The starting design was a 71-residue minibinder that lay with one strand and one helix against its target, a putative pterin-4-alpha-carbinolamine dehydratase from Gammaproteobacteria. Every structure and binding outcome described here came from computation rather than experiment.

Target sequence: MAKADPNATKLTNAELEALGSTLFDWAVDASGETPRLVRKFLFANFADALAFTNRVGDAAEAANHHPLISLTWGEAVVEWWSHSAGGVTRNDIQMARTTDTLYSST

Starting design: MKYKILKGKGEKPFTRLRIIGVDGGFVVLIDLDNMSEKDIKLAEEWALENGEKYAKKWDYVEIEFIRRKEQ

Here is the predicted structure of the unmutated complex.
Amino acid sequence: MAKADPNATKLTNAELEALGSTLFDWAVDASGETPRLVRKFLFANFADALAFTNRVGDAAEAANHHPLISLTWGEAVVEWWSHSAGGVTRNDIQMARTTDTLYSST
Amino acid sequence: MKYKILKGKGEKPFTRLRIIGVDGGFVVLIDLDNMSEKDIKLAEEWALENGEKYAKKWDYVEIEFIRRKEQ
């Protein structure tokens, strides 16, 4: 009998609110089809935004879980959610924390 | 392993670059508006390098240049 991975299950609104409160700079965007964690990151130039994107990409590959990243000059917007769960899971919360660490060590 | 480049119709510059895995995985959108030609070239080179990198692992990688909607 296969067991469900609790870290890949869609969080309830209450669980998301409780866990999300530790992600000060992330917002929960529920306006689209699927709830997601969203944060904007600022940079001095485009090259730095790309370097950050590379680091997030490496972490995503290592975790086999991938975000949407929207880049423009000096800015990256990162969005985490789980397609199979239809929303935000504990795995997404962890990836948001990892993303913050990558930014602060930039 | 599959790899392709899509280009938007019309004149330069392209307004958006998108990297997409076959299963809807890693997506990067780059807004090229108000970038220098140097930064646009950097974005294009970056997209090709990352497309090749991920094409070694994923079944399909698509790079898409999208024209920004008229205001």

The binder's third strand paired with a target strand, its Val27, Leu29 and Asp31 making backbone hydrogen bonds along the target's Pro67, Ile69 and Leu71. Alongside, the binder's helix covered a helical target surface that ran from hydrophobic Phe46 and Leu50 to acidic Asp58 and Glu61. Each design below made replacements in the best binder so far, called the parent sequence.

## Design 1: L42V

Leu42, on the binder's helix, rested against the target's Ala47 and Leu50. L42V left the design a weaker predicted binder. Valine only grazed Leu50, so it was probably too short to cover this hydrophobic patch.

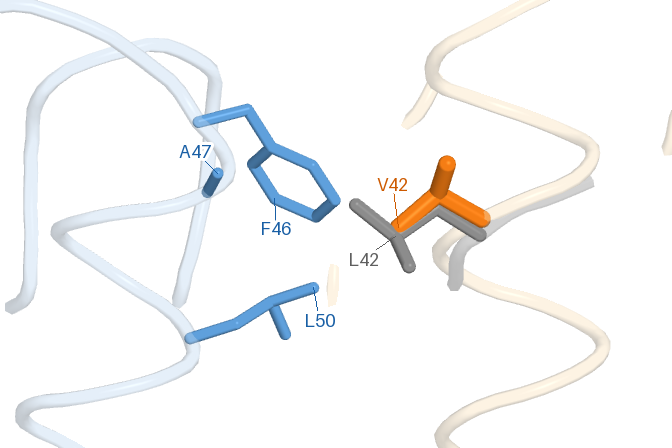
L42V beside the target's Phe46, Ala47 and Leu50, with the old side chain gray, the new one orange and target residues blue. Here and below, any dashes link polar atoms that lie close in one sampled model; the text goes by what most predictions agree on, which may be fewer bonds.

## Design 2: K57Y

The binder's helical Lys57 formed a salt bridge with the target's Glu61. For K57Y, predicted binding was about steady, and the parent sequence was kept. Tyrosine found no lasting contact, which suggested that the bridge had contributed little.

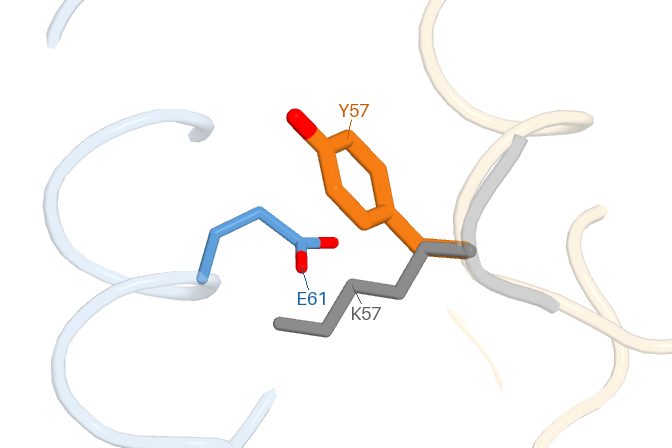
K57Y near the target's Glu61.

## Design 3: L42F, A43S, W46Y

On the binder's helix, Leu42 touched the target's Ala47 and Leu50, and Ala43 touched the target's Phe46. The binder's Trp46 covered the target's Leu50, Thr53 and Asn54, hydrogen bonding to the last. Under these replacements, the modelled interface became far weaker. No reliable bound arrangement emerged. A smaller ring, a polar serine or a crowded phenylalanine could each have disturbed the hydrophobic face.

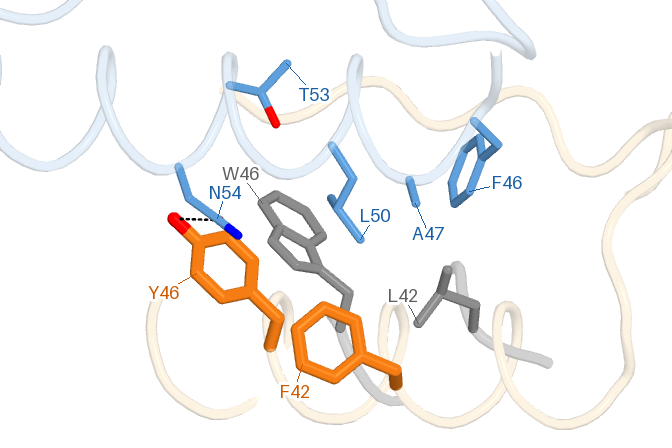
W46Y and L42F with the target's Phe46, Ala47, Leu50, Thr53 and Asn54.

## Design 4: M35F, A43I, K53R, Y54F

The binder's loop residue Met35 touched the target's Phe46 and Trp73, while its helical Ala43, Lys53 and Tyr54 met the target's Phe46, Asp58 and Glu61, respectively. The variant was predicted to associate far less readily than the parent sequence. Its placement was uncertain, so crowding around the target's Phe46 was only one possible cause.

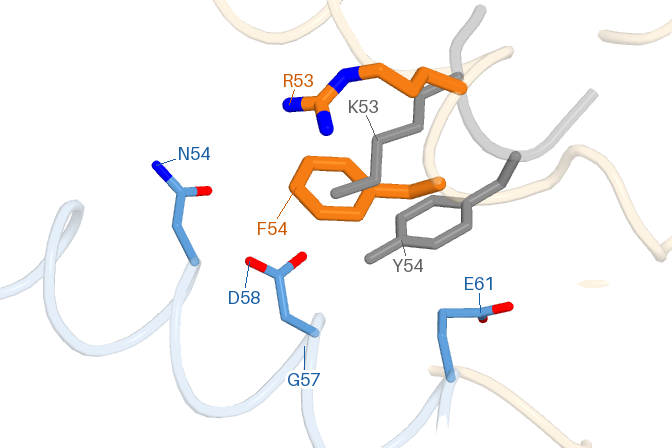
Y54F and K53R, laid onto the earlier design's pose, near the target's Asn54, Gly57, Asp58 and Glu61.

## Design 5: L29I, L42D, Y54G

The binder's Leu29 joined the strand pairing and touched the target's Leu68. Its Leu42 lay on the target's Ala47 and Leu50, and its Tyr54 on the target's Glu61. With these replacements included, the binder was expected to underperform the parent sequence. It could not be placed reliably. A charge on the hydrophobic patch and a flexible glycine within the helix were both plausible costs.

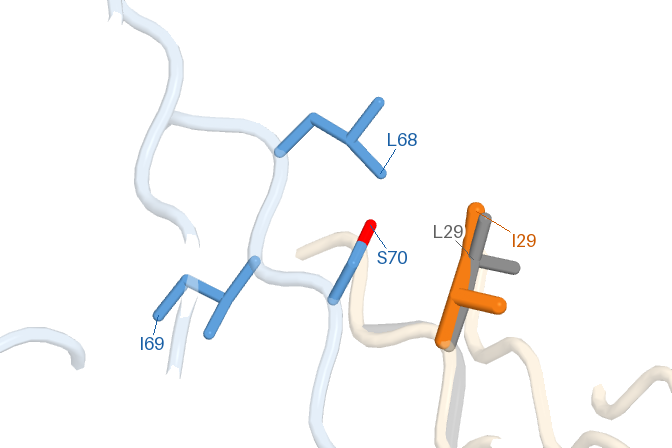
L29I beside the target's Leu68, Ile69 and Ser70.

## Design 6: L42N

Here a polar amide replaced the binder's Leu42, over the target's Ala47 and Leu50. L42N appeared unfavorable to predicted binding. Like valine, asparagine scarcely reached Leu50, suggesting that the site needed both leucine's reach and its nonpolar surface.

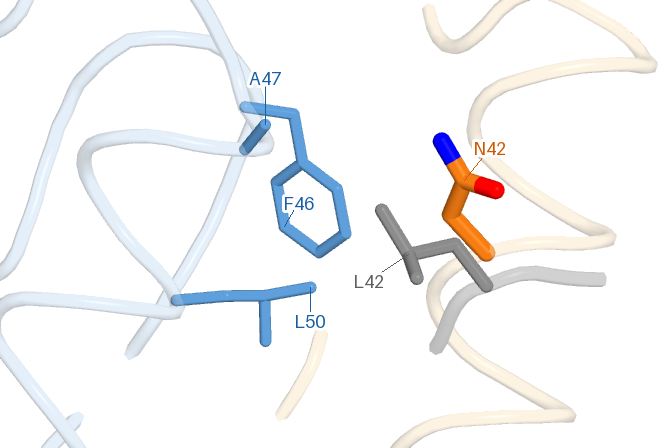
L42N beside the target's Phe46, Ala47 and Leu50.

## Design 7: L6I, L17P, I30V, L48E

Of these binder residues, only Ile30, on the pairing strand, steadily touched the target, at Phe46 and Leu71. Leu6 and Leu17 sat on the first two strands, and Leu48 on the helix. The replacements left a weaker predicted binder. Val30 kept only the Leu71 contact, although the binder's Lys57 and Trp58 gained packing around the target's Glu61. Proline lacks the backbone hydrogen used in sheet pairing, so L17P may have strained the fold, but its effect was not isolated.

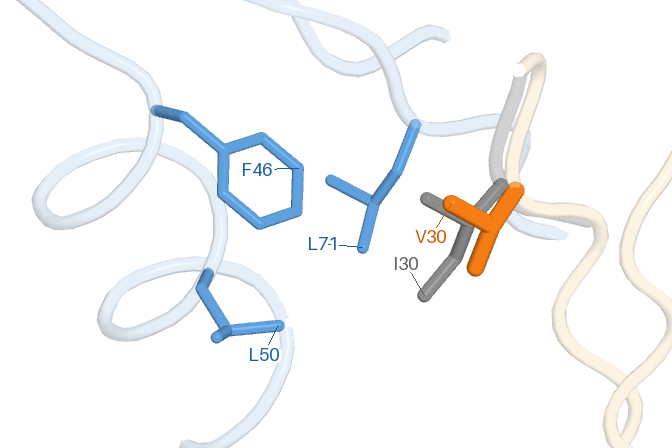
I30V with the target's Phe46, Leu50 and Leu71.

## Design 8: I30A

This replacement cut the binder's Ile30, which touched the target's Phe46 and Leu71, down to a methyl group. For I30A, computed binding was far lower. No dependable bound structure remained. Removing so much side chain probably left a cavity in the hydrophobic part of the interface.

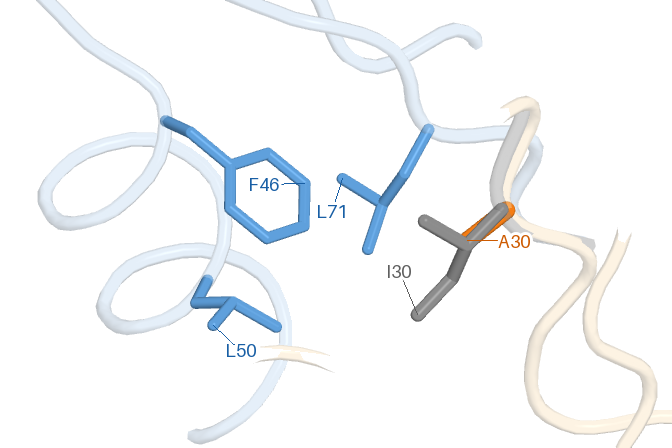
I30A with the target's Phe46, Leu50 and Leu71.

## Design 9: F26Y, I30K, D31N, K53I

On the pairing strand, the binder's Phe26 sat among the target's Gly57, His66, Pro67 and Ile69. Its Ile30 met the target's Phe46 and Leu71, its Asp31 the target's Leu71 and Thr72, and its helical Lys53 the target's Asp58. Under these replacements, the predicted interface became weaker. The contacts could not be read with confidence, though burying a lysine or losing the salt bridge could have been costly.

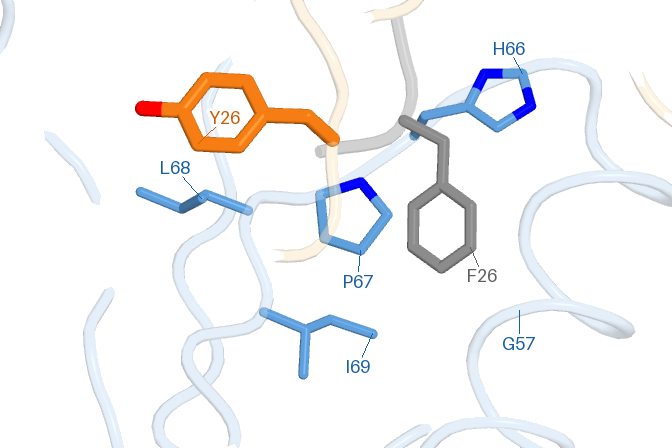
F26Y among the target's Gly57, His66, Pro67, Leu68 and Ile69.

## Design 10: Y54F

The binder's helical Tyr54 leaned on the target's Glu61, and Y54F removed only its hydroxyl. The variant was predicted to associate less readily than the parent sequence. Phenylalanine made only glancing contact, so the hydroxyl likely helped the ring settle beside this acidic residue.

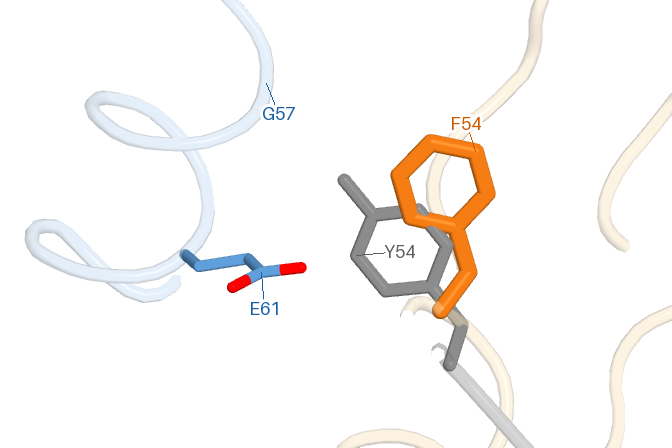
Y54F near the target's Gly57 and Glu61.

## Design 11: G24K, V28F

The binder's loop residue Gly24 had no lasting contact, while its strand residue Val28 touched the target's Thr53 and Leu71. With both replacements included, the binder was expected to outbind the parent sequence, and it became the new parent.

Lys24 hydrogen bonded to the target's Asn64, and Phe28 lay against the target's Thr53 and Ile69. The binder's Trp58 gained a hydrogen bond and packing with the target's Glu61, while its Phe26 lost the target's Gly57 and Ile69. Longer polar reach, fuller packing between the target's helix and strand, or both may have helped.

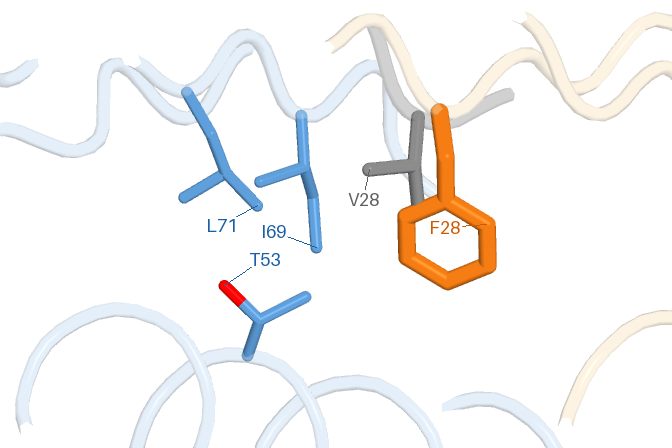
V28F with the target's Thr53, Ile69 and Leu71.

## Design 12: T15I

Thr15, on the binder's second strand, made no steady contact with the target. T15I appeared favorable to predicted binding and was carried forward. Isoleucine made no steady contact either. The binder's Phe26 picked up the target's Gly57 and Ala60, while its Leu29 lost the target's Leu68 and Ser70. These shifts did not clearly explain the gain, though isoleucine may have steadied the binder's own sheet.

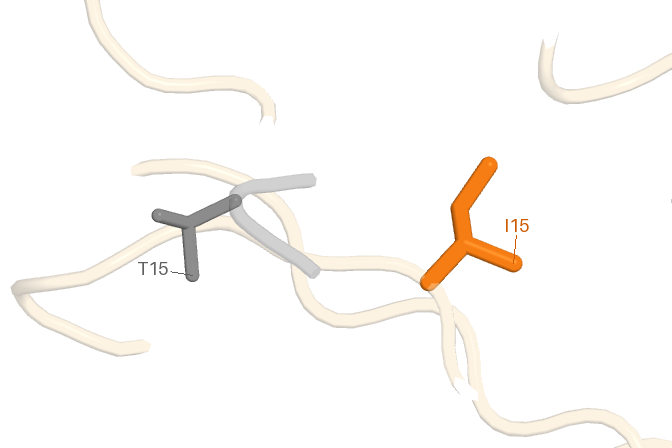
T15I, with the old binder laid onto the new pose and no target residue close enough to draw.

## Design 13: L6R, G25P, F28L, N50T

The binder's Phe28 touched the target's Thr53 and Ile69. Its loop Gly25 and helical Asn50 only brushed the target's His66 and Asn54, respectively, and its Leu6 had no lasting contact. The replacements made a stronger predicted binder, which became the parent sequence.

Leu28 kept only Ile69, and the other new residues added no firm contacts. However, the binder's Lys24 traded the target's Asn64 for hydrogen bonds to the target backbone at His66 and Trp81, and its Asp23 bonded to the target's Ser84. Proline restricts backbone motion and may have set the loop in a useful shape, although it was never tested alone.

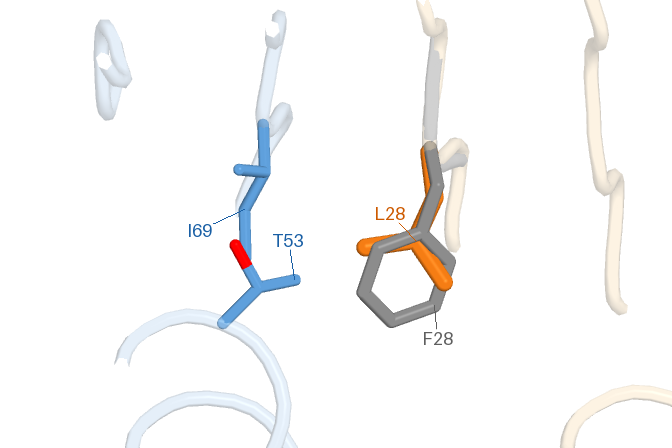
F28L beside the target's Thr53 and Ile69.

## Design 14: I19L, V22K, L28F

The binder's Ile19, on the second strand, and Val22, in the loop, had no steady contacts, while its Leu28 touched the target's Ile69. For this combination, predicted binding was higher, and all three replacements entered the parent sequence.

Lys22 hydrogen bonded to the target's Asn64, and Phe28 again spanned the target's Thr53 and Ile69. Packing on the target's Ala60 and Leu68 returned, while the hydrogen bond from the binder's Asp23 and the salt bridge from its Lys57 disappeared. The gain plausibly came from giving each loop lysine its own partners, from restoring the ring, or from both.

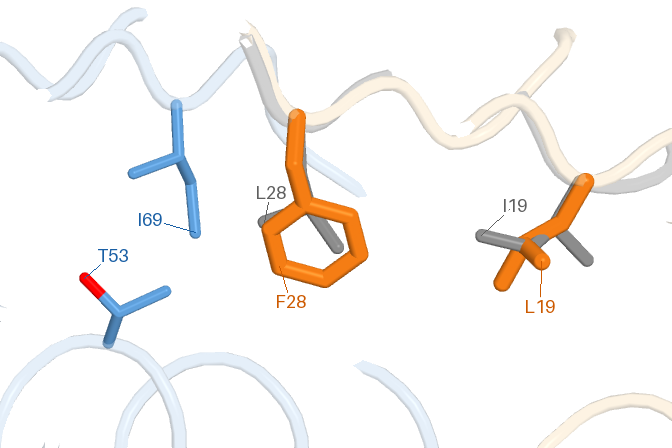
L28F and I19L with the target's Thr53 and Ile69.

## Design 15: D23N, L42K, L48K, W58N

The binder's Leu42 now covered the target's Phe46, Ala47 and Leu50, and its loop residue Trp58 engaged the target's Glu61 and His66. Its Asp23 skimmed the target's His83 and Ser84, and its Leu48 had no steady contact. Under these replacements, the modelled interface became far weaker.

Lys42 kept only Leu50, Asn58 hardly reached Glu61, and the binder's Lys22 and Lys24 lost their hydrogen bonds. Extra packing by the binder's Met35 apparently could not offset losses at both ends of the interface.

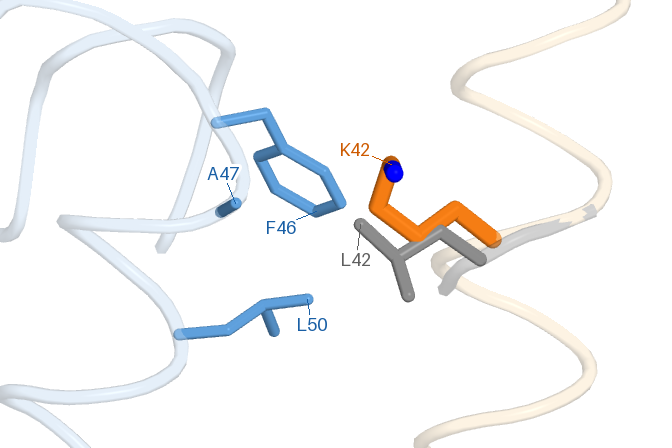
L42K beside the target's Phe46, Ala47 and Leu50.

## Design 16: D23S, F28K, D31H, K53Y

The binder's Asp23 made only light contact, but its Phe28 lay on the target's Thr53 and Ile69, its Asp31 bonded to the target's Leu71 and Thr72, and its Lys53 paired with the target's Asp58. The variant was predicted to associate far less readily than the parent sequence.

Lys28 lost Ile69, His31 lost the bond to Thr72, and Tyr53 could not form the salt bridge. These losses probably added up, perhaps with a further penalty for placing a charge in a largely nonpolar site.

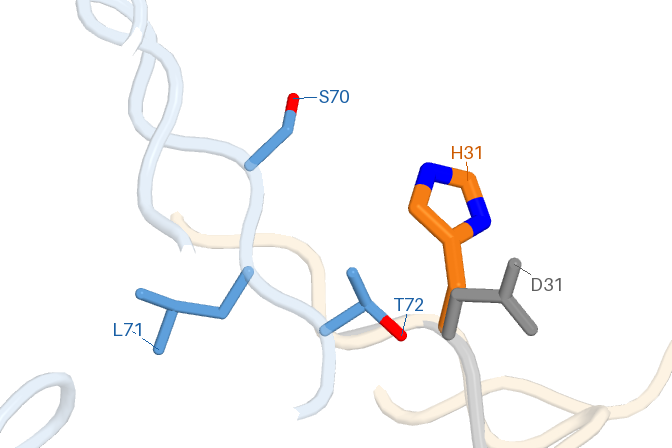
D31H beside the target's Ser70, Leu71 and Thr72.

## Design 17: K24L, I30M, D31F

The binder's Lys24 bonded to the target backbone at His66 and Trp81 and lay against the target's Trp81 and His83. Its Ile30 touched the target's Phe46 and Leu71, and its Asp31 bonded to the target's Leu71 and Thr72. With these replacements included, the binder was expected to fall far short of the parent sequence.

Leu24 kept only His83, having no side-chain donor for hydrogen bonds, and Met30 lost Phe46. Phe31 preserved the backbone bonds, which made the other two replacements the likelier causes.

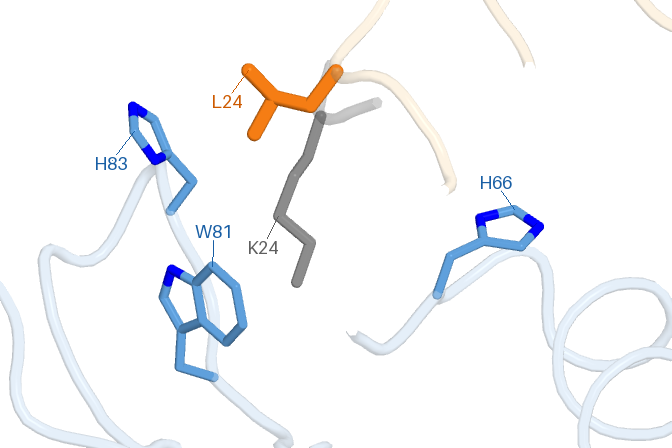
K24L with the target's His66, Trp81 and His83.

## Design 18: K22H, F28Y

The binder's Lys22 bonded to the target's Asn64, and its Phe28 rested on the target's Thr53 and Ile69. Placed in the parent sequence, the pair appeared unfavorable to predicted binding. Both new residues kept those contacts, but the binder's Trp46 lost the target's Thr53. The added hydroxyl may have disturbed nearby packing, though the contacts gave no firm explanation.

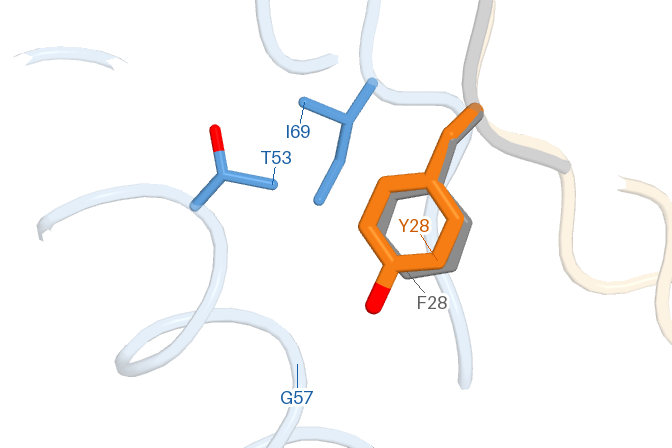
F28Y with the target's Thr53, Gly57 and Ile69.

## Design 19: I30V

This replacement removed one methyl group from the binder's Ile30, beside the target's Phe46 and Leu71. I30V left an about equally good predicted binder, and the parent sequence was kept. Valine held both contacts, while the binder's Phe26 gained the target's Ile69 and its Trp46 lost the target's Thr53. Valine apparently supplied enough bulk where alanine had not. This pointed to the other replacements in design 7 as the cause of that decline, although the parent had since changed.

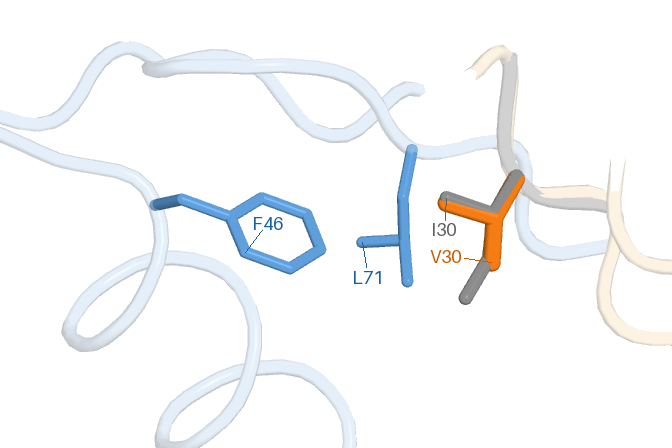
I30V beside the target's Phe46 and Leu71.

## What the predictions favored

Design 14 was the best overall, with a confidently modelled interface and far better predicted binding than the start. It carried L6R, T15I, I19L, V22K, G24K, G25P, V28F and N50T.

Final design: MKYKIRKGKGEKPFIRLRLIGKDKPFVFLIDLDNMSEKDIKLAEEWALETGEKYAKKWDYVEIEFIRRKEQ

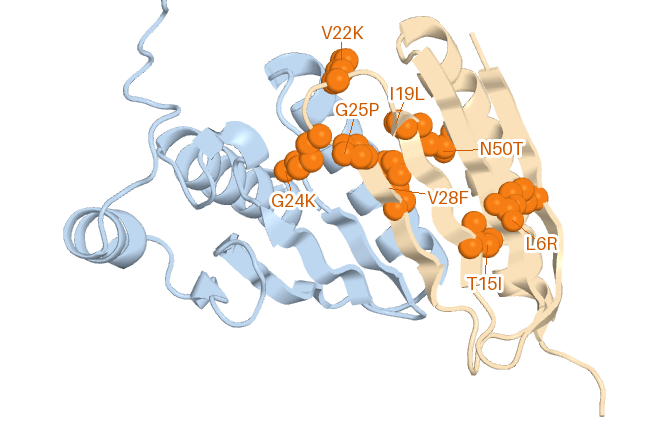
The final complex, with the target pale blue, the binder pale orange and side chains that differ from the start as orange spheres.

The predictions favored a binder strand paired with the target's Ile69 and Leu71 and carrying nonpolar side chains at positions 26, 28 and 30. The best design had phenylalanine at the first two, although leucine at 28 also appeared in an improved design. Position 30 suited isoleucine or valine. On the binder's helix, Leu42 and Trp46 covered the patch around the target's Leu50, with small Ala43 beside the target's Phe46.

At the polar end, the favored binder met the target's Glu61 with Tyr54 and Trp58, and the target's Asp58 with Lys53, whereas its Lys57 salt bridge was dispensable. Long hydrogen bond donors at binder positions 22 and 24 reached the target's Asn64 and exposed backbone, though neither was tested alone. Isoleucine at binder position 15 helped without steady target contact.

The predictions most directly disfavored shortening the binder's Leu42 or making it polar, cutting its Ile30 to alanine, and removing the hydroxyl of its Tyr54. Combined replacements also argued, less certainly, against charges at binder positions 28, 30 and 42, proline within a strand, and giving up the hydrogen bonds of the binder's Lys24 and Trp58.